The target is an ATP-dependent RNA helicase from Thiocapsa, or possibly one domain of it. The site is a largely helical surface that mixes nonpolar and aromatic side chains with several arginines.

Target sequence: MPMTTDISSPEHETLQRLRPEDLEHHVGQLIRRYVTHRSTELAERVVLSIEALYQHPELAPDAERFCAYRRLARHWRWLAHRARNAPVMQS

The binder is a nanobody of 122 residues, with binding loops called CDR1, CDR2 and CDR3.

Starting binder sequence: QVQLQESGGGLVQPGGSLRLSCAASGFIFFFAVMSWVRQAPGEGREWVSAIDWDGEPLYYADSVKGRFTIARDNVKNTLYLLMDSLKSDDTAVYYCARKDIGFVDEPTPIIWGQGTQVTVSS

Numbering runs sequentially along each chain, with no antibody scheme applied. All structures and outcomes here are computed predictions, and none has been checked in the laboratory. Each round makes one replacement in the parent sequence, the best design so far.

## Round 1

Q: Is the nanobody a worse binder after D to N at position 52, in CDR2?

A: Yes, it is predicted to bind far worse. Binder D52 forms a salt bridge with target R32, and the variant has no reliable bound arrangement. Asparagine has nearly the same shape but is neutral, so the negative charge probably matters. D52 stays.

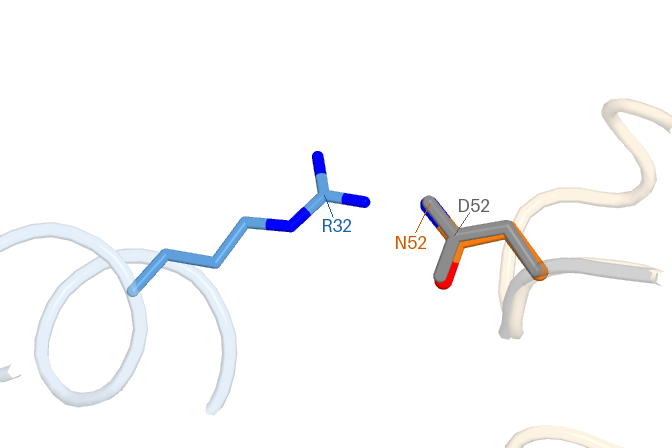
D to N at position 52 near target R32, overlaid on the parent's pose, with the old side chain gray, the new one orange and target residues blue. Only one of the repeated predictions is pictured each time, with dashes for its possible hydrogen bonds; the description keeps to bonds found in a majority of the models.

## Round 2

Q: What is F to N at position 31, in CDR1, likely to do to binding?

A: Greatly diminish it, the prediction says. Binder F31 rests against target V27, Y69 and L72, while the variant cannot be placed with confidence. A small polar amide is presumably a poor match for this greasy patch, and F31 is kept.

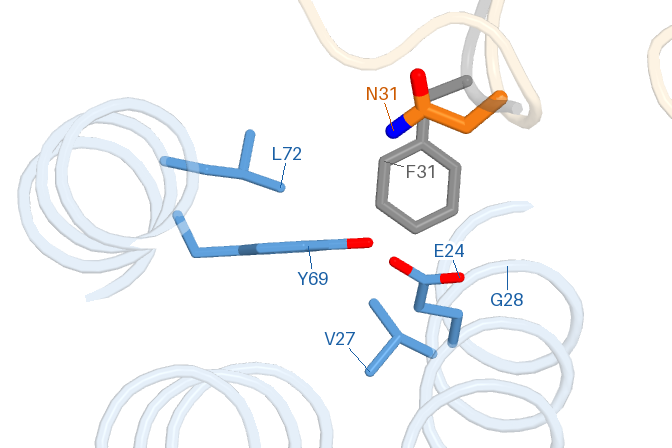
F to N at position 31, overlaid on the parent's pose, with target E24, V27, G28, Y69 and L72.

## Round 3

Q: With V to E at position 33, in CDR1, is the binder a weaker or stronger partner for the target?

A: Stronger, as modelled. Neither side chain holds a steady contact with the target, so the contacts do not explain the gain. E33 enters the parent sequence.

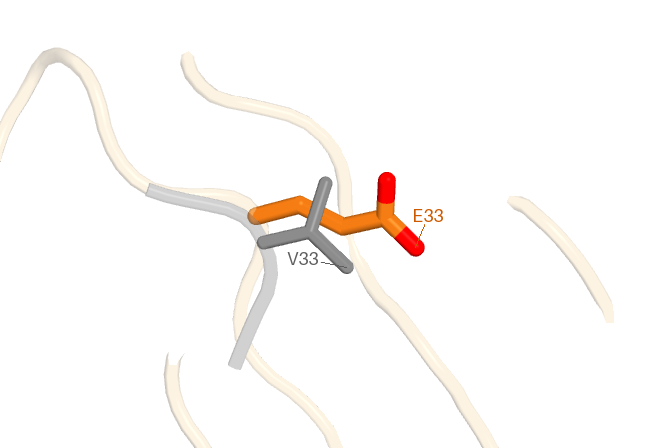
V to E at position 33, with no target residue near enough to draw.

## Round 4

Q: With E33 in place, does F to N at position 31 give a worse binder than the parent sequence?

A: Yes, predicted binding is again far worse. Here binder F31 touches target I31 as well as V27, Y69 and L72, and asparagine yields no convincing complex. The apparent need for a nonpolar side chain persists, so F31 remains.

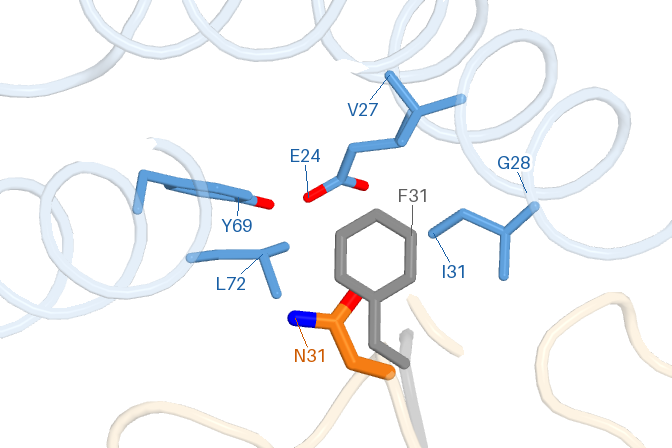
F to N at position 31, overlaid on the parent's pose, with target V27, I31, Y69 and L72 among the residues drawn.

## Round 5

Q: How is W to S at position 53, in CDR2, likely to affect binding?

A: It is expected to diminish it. Binder W53 lies against target H25, G28 and R32, whereas serine offers only a hydrogen bond to R32. Binder D54 gains a salt bridge to that arginine and binder E106 settles against target H75, but these seemingly fail to make up for the lost ring. The replacement is dropped.

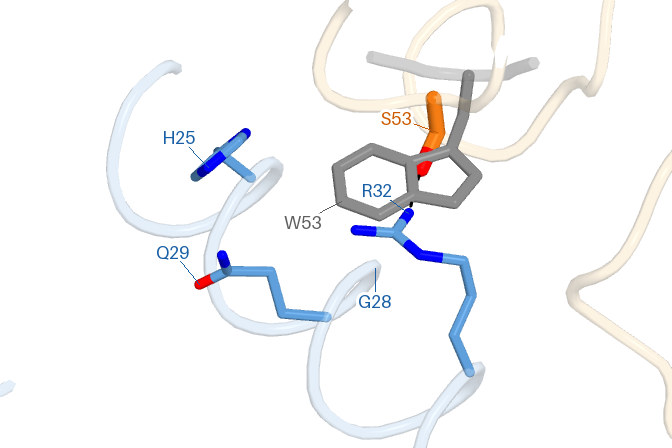
W to S at position 53, with target H25, G28, Q29 and R32.

## Round 6

Q: Does D to N at position 105, in CDR3, make a weaker or stronger partner?

A: A much weaker one, by prediction. Binder D105 forms salt bridges with target R38 and R82, and the neutral variant finds no dependable placement. Since the size hardly changes, lost charge is the likely cause. D105 is retained.

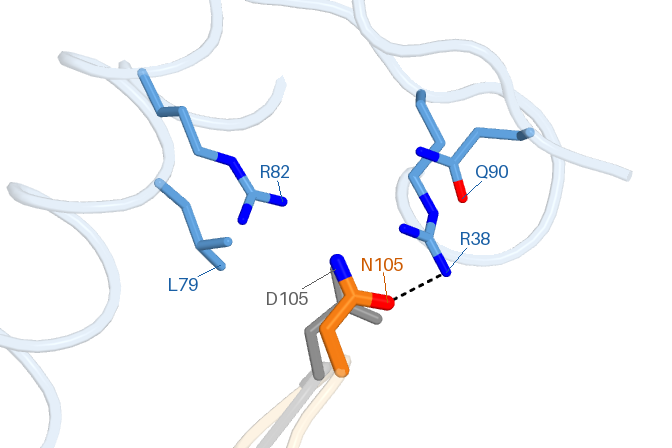
D to N at position 105, with target R38, L79, R82 and Q90.

## Round 7

Q: Is the binder worse than the parent sequence after W to F at position 53?

A: No, it is predicted to bind better. Phenylalanine keeps the packing against target G28 and R32 and gives up H25. Taken with the serine result, this suggests that an aromatic face is useful here and that the smaller ring fits more comfortably. F53 is carried forward with E33.

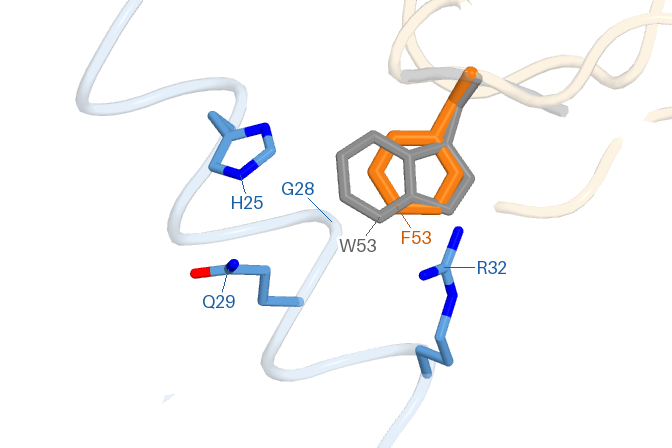
W to F at position 53, with target H25, G28, Q29 and R32.

## Round 8

Q: What is D to K at position 54, in CDR2, likely to do to binding?

A: Sharply diminish it, as computed. Binder D54 sits against target H25, which lysine only grazes. Reversing the charge near target R32 may also introduce repulsion. The parent sequence keeps D54.

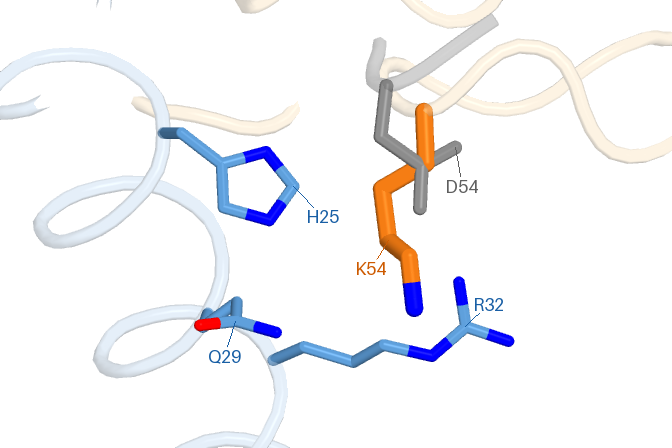
D to K at position 54, with target H25, Q29 and R32.

## Round 9

Q: Is the variant with F to E at position 30, in CDR1, a weaker or stronger partner?

A: Far weaker, it appears from the prediction. Binder F30 leans on target E24 and H25, and with glutamate no trustworthy complex emerges. The replacement removes a broad packing surface and probably puts like charges close together. F30 stays.

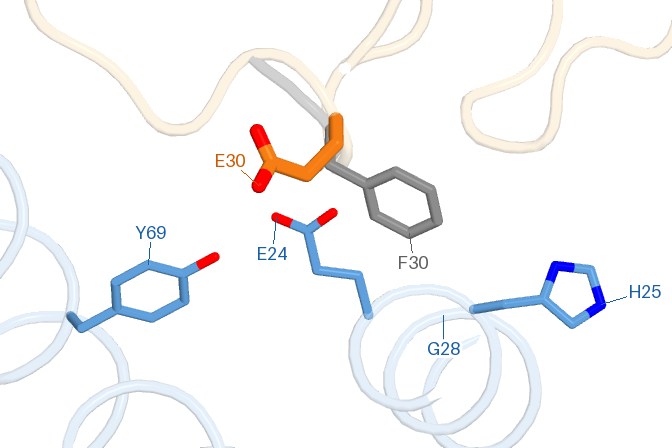
F to E at position 30, overlaid on the parent's pose, with target E24, H25, G28 and Y69.

## Round 10

Q: Does G to Q at position 102, in CDR3, leave the binder worse than the parent sequence?

A: Yes, modelled binding is far worse. Binder G102 makes a backbone hydrogen bond to target W76, while the variant's position on the target is uncertain. Glycine takes little room and allows unusual backbone angles, and the loop may depend on either property. G102 is kept.

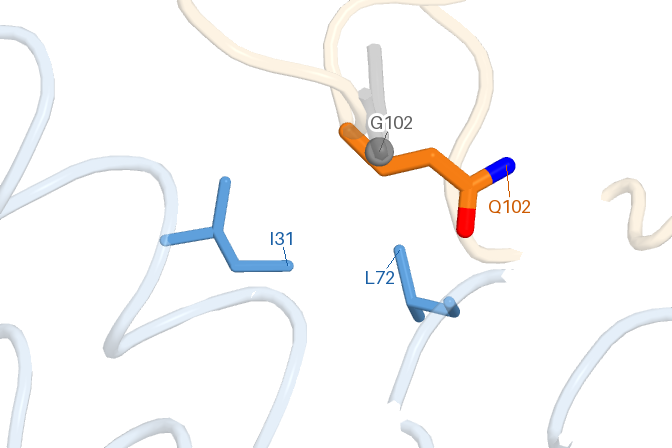
G to Q at position 102, with target I31 and L72.

## Round 11

Q: What is the likely effect on binding of D to T at position 105?

A: A predicted decline. The salt bridges to target R38 and R82 give way to no lasting contact from threonine. Binder V104 also trades target Y34 and V35 for L79. Binder E106 picks up a salt bridge with R38, which may compensate in part, but the replacement is not kept.

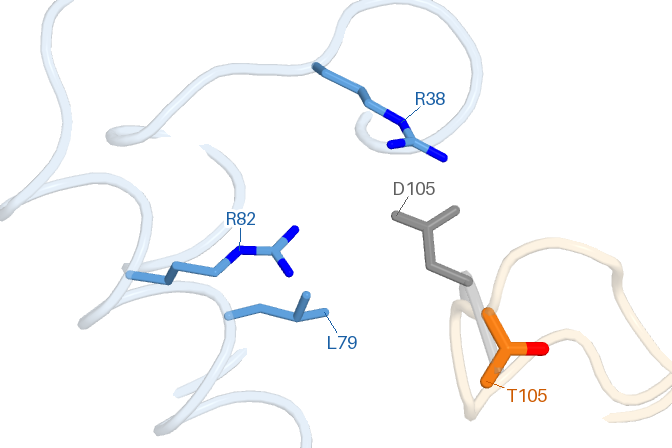
D to T at position 105, with target R38, L79 and R82.

## Round 12

Q: Is the binder a weaker or stronger partner with F to K at position 103, in CDR3?

A: Much weaker, as modelled. Binder F103 nestles against target R71, L72 and H75, and the lysine variant has no credible bound arrangement. Losing the ring while bringing a positive charge toward R71 is a plausible reason. F103 remains.

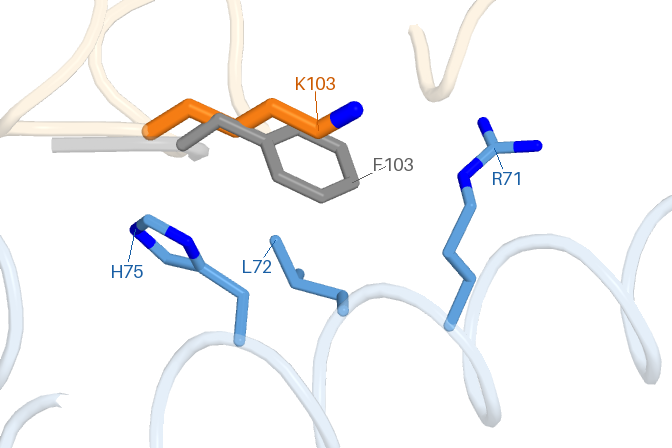
F to K at position 103, with target R71, L72 and H75.

## Round 13

Q: Is the nanobody a worse binder after F to I at position 103?

A: Yes, it is expected to bind worse. Isoleucine still touches target H75 but loses R71 and L72. It is nonpolar, yet its short, branched shape apparently cannot span the surface that the ring covers. The parent sequence is unchanged.

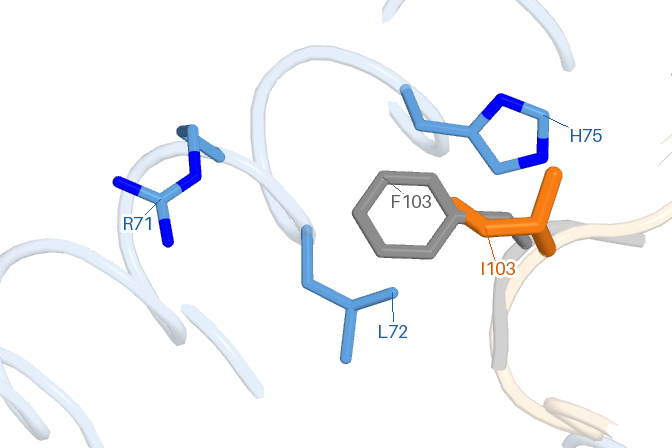
F to I at position 103, with target R71, L72 and H75.

## Round 14

Q: What is I to L at position 28, in CDR1, likely to do to binding?

A: Enhance it, the prediction says. Both side chains lie against target A68, Y69 and L72, so the contacts alone do not account for the difference. Leucine branches farther from the backbone and may settle more easily on the same patch. L28 joins E33 and F53 in the parent sequence.

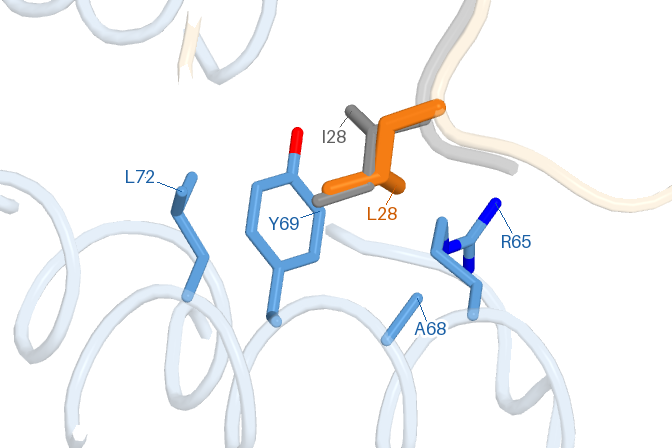
I to L at position 28, with target R65, A68, Y69 and L72.

## Round 15

Q: Does D to W at position 105 give a weaker or stronger partner?

A: Far weaker, by computation. Tryptophan rests on target H75 in place of the salt bridges to R38 and R82, and binder V104 exchanges target Y34 and V35 for L79. Bulk seems to be no substitute for charge, and D105 stays.

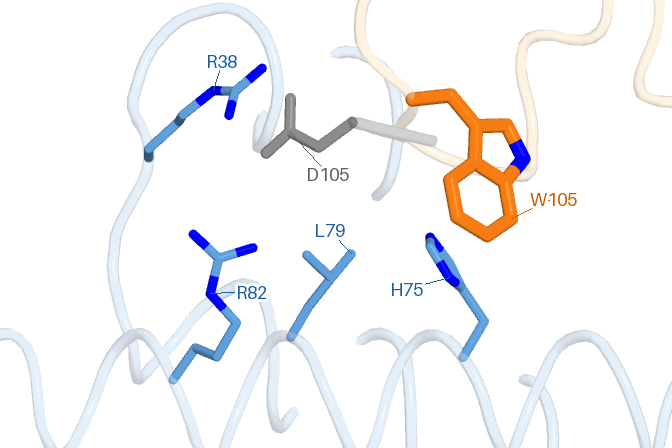
D to W at position 105, with target R38, H75, L79 and R82.

## Round 16

Q: After V to Y at position 104, in CDR3, is the binder worse than the parent sequence?

A: Yes, it is predicted to bind far worse. Binder V104 tucks against target Y34, V35 and W76 and makes a backbone hydrogen bond to H75. The variant cannot be reliably positioned, perhaps because tyrosine is too large for the space. V104 is retained.

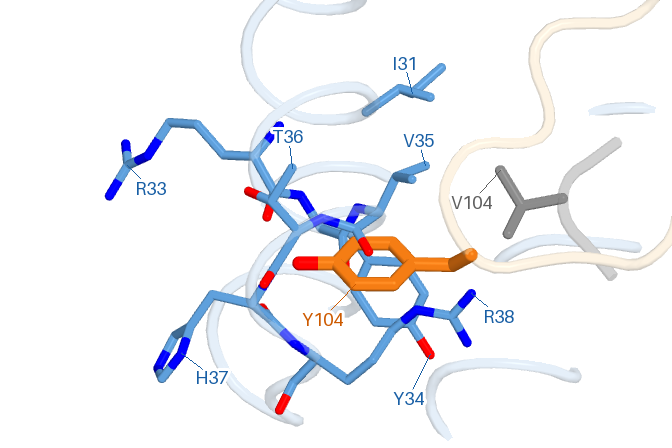
V to Y at position 104, overlaid on the parent's pose, with target residues including I31, Y34, V35 and R38.

## Round 17

Q: How is F to M at position 103 likely to change binding?

A: It is expected to diminish it. Methionine keeps target L72 and H75 but loses R71. As with isoleucine, a nonpolar chain seems to replace only part of what the flat ring provides. F103 stays.

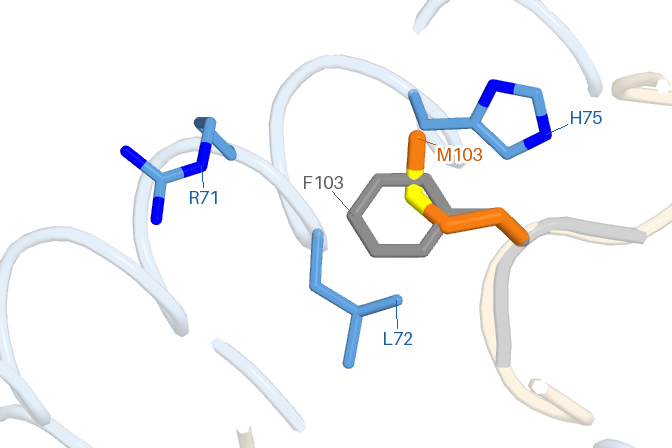
F to M at position 103, with target R71, L72 and H75.

## Round 18

Q: Is the variant with D to Y at position 105 a weaker or stronger partner?

A: Much weaker, as predicted. Tyrosine loses the salt bridges to target R38 and R82 and holds no steady contact of its own. Binder F53 loses target R32, and binder V104 swaps target V35 for L79. Binder E106 pairs with target R38, as in the threonine variant, but apparently cannot stand in for D105, which is kept.

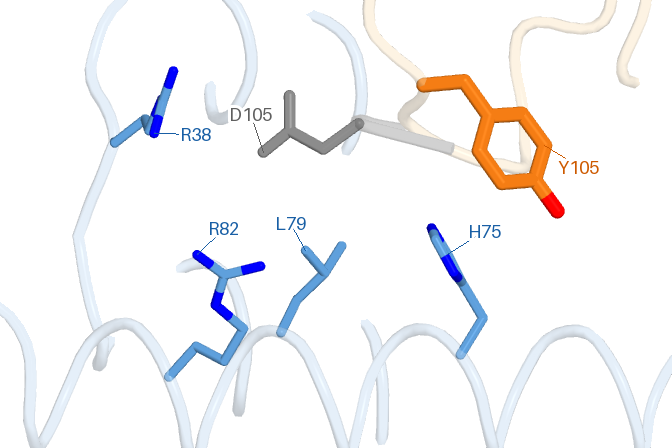
D to Y at position 105, with target R38, H75, L79 and R82.

## Round 19

Q: Is the nanobody a worse binder after F to R at position 30?

A: Yes, computed binding is far worse. Arginine touches target E24 but loses H25. Elsewhere, binder F31, I101 and V104 part from target L72, R32 and V35, respectively. With both charges faring badly, position 30 probably needs nonpolar packing despite the nearby acid. F30 remains.

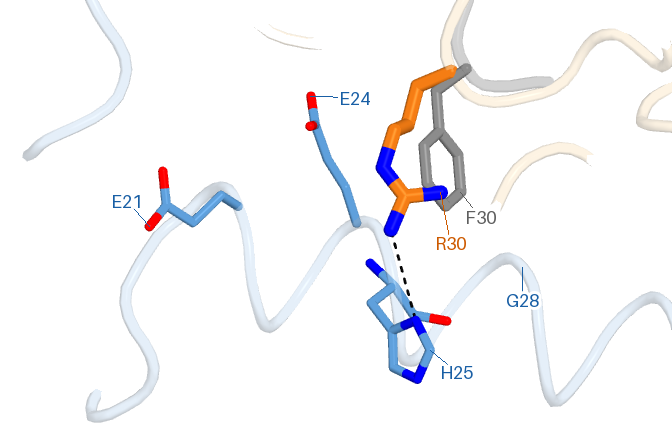
F to R at position 30, with target E21, E24, H25 and G28.

## The resulting design

The best design carries I to L at position 28, V to E at position 33 and W to F at position 53. It is predicted to bind far better than the starting sequence, and its interface is modelled with confidence.

Final binder sequence: QVQLQESGGGLVQPGGSLRLSCAASGFLFFFAEMSWVRQAPGEGREWVSAIDFDGEPLYYADSVKGRFTIARDNVKNTLYLLMDSLKSDDTAVYYCARKDIGFVDEPTPIIWGQGTQVTVSS

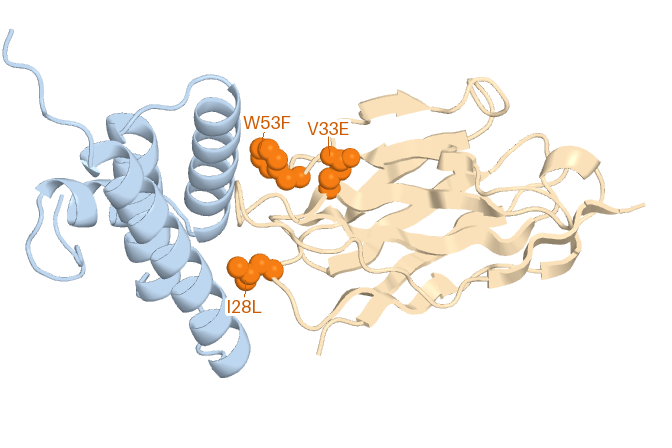
The whole final complex, with the target pale blue, the binder pale orange and side chains that differ from the start as orange spheres.

In the binder's CDR1, the predictions favor nonpolar packing: L28 against target A68, Y69 and L72, F30 against target E24 and H25, and F31 on the patch around target V27, I31, Y69 and L72. They also prefer glutamate to valine at position 33, though no steady contact explains why.

In CDR2, they favor an acidic D52 paired with target R32, a phenylalanine at 53 against target G28, Q29 and R32, and aspartate over lysine at 54. In CDR3, they favor glycine at 102, an aromatic F103 across target R71, L72 and H75, a compact V104 against target Y34, V35 and W76, and an acidic D105 engaging target R38 and R82.

The replacements to avoid, by these predictions, are those that remove negative charge near the target's arginines, exchange the contacting rings for polar, charged or aliphatic side chains, or add bulk at binder positions 102 and 104.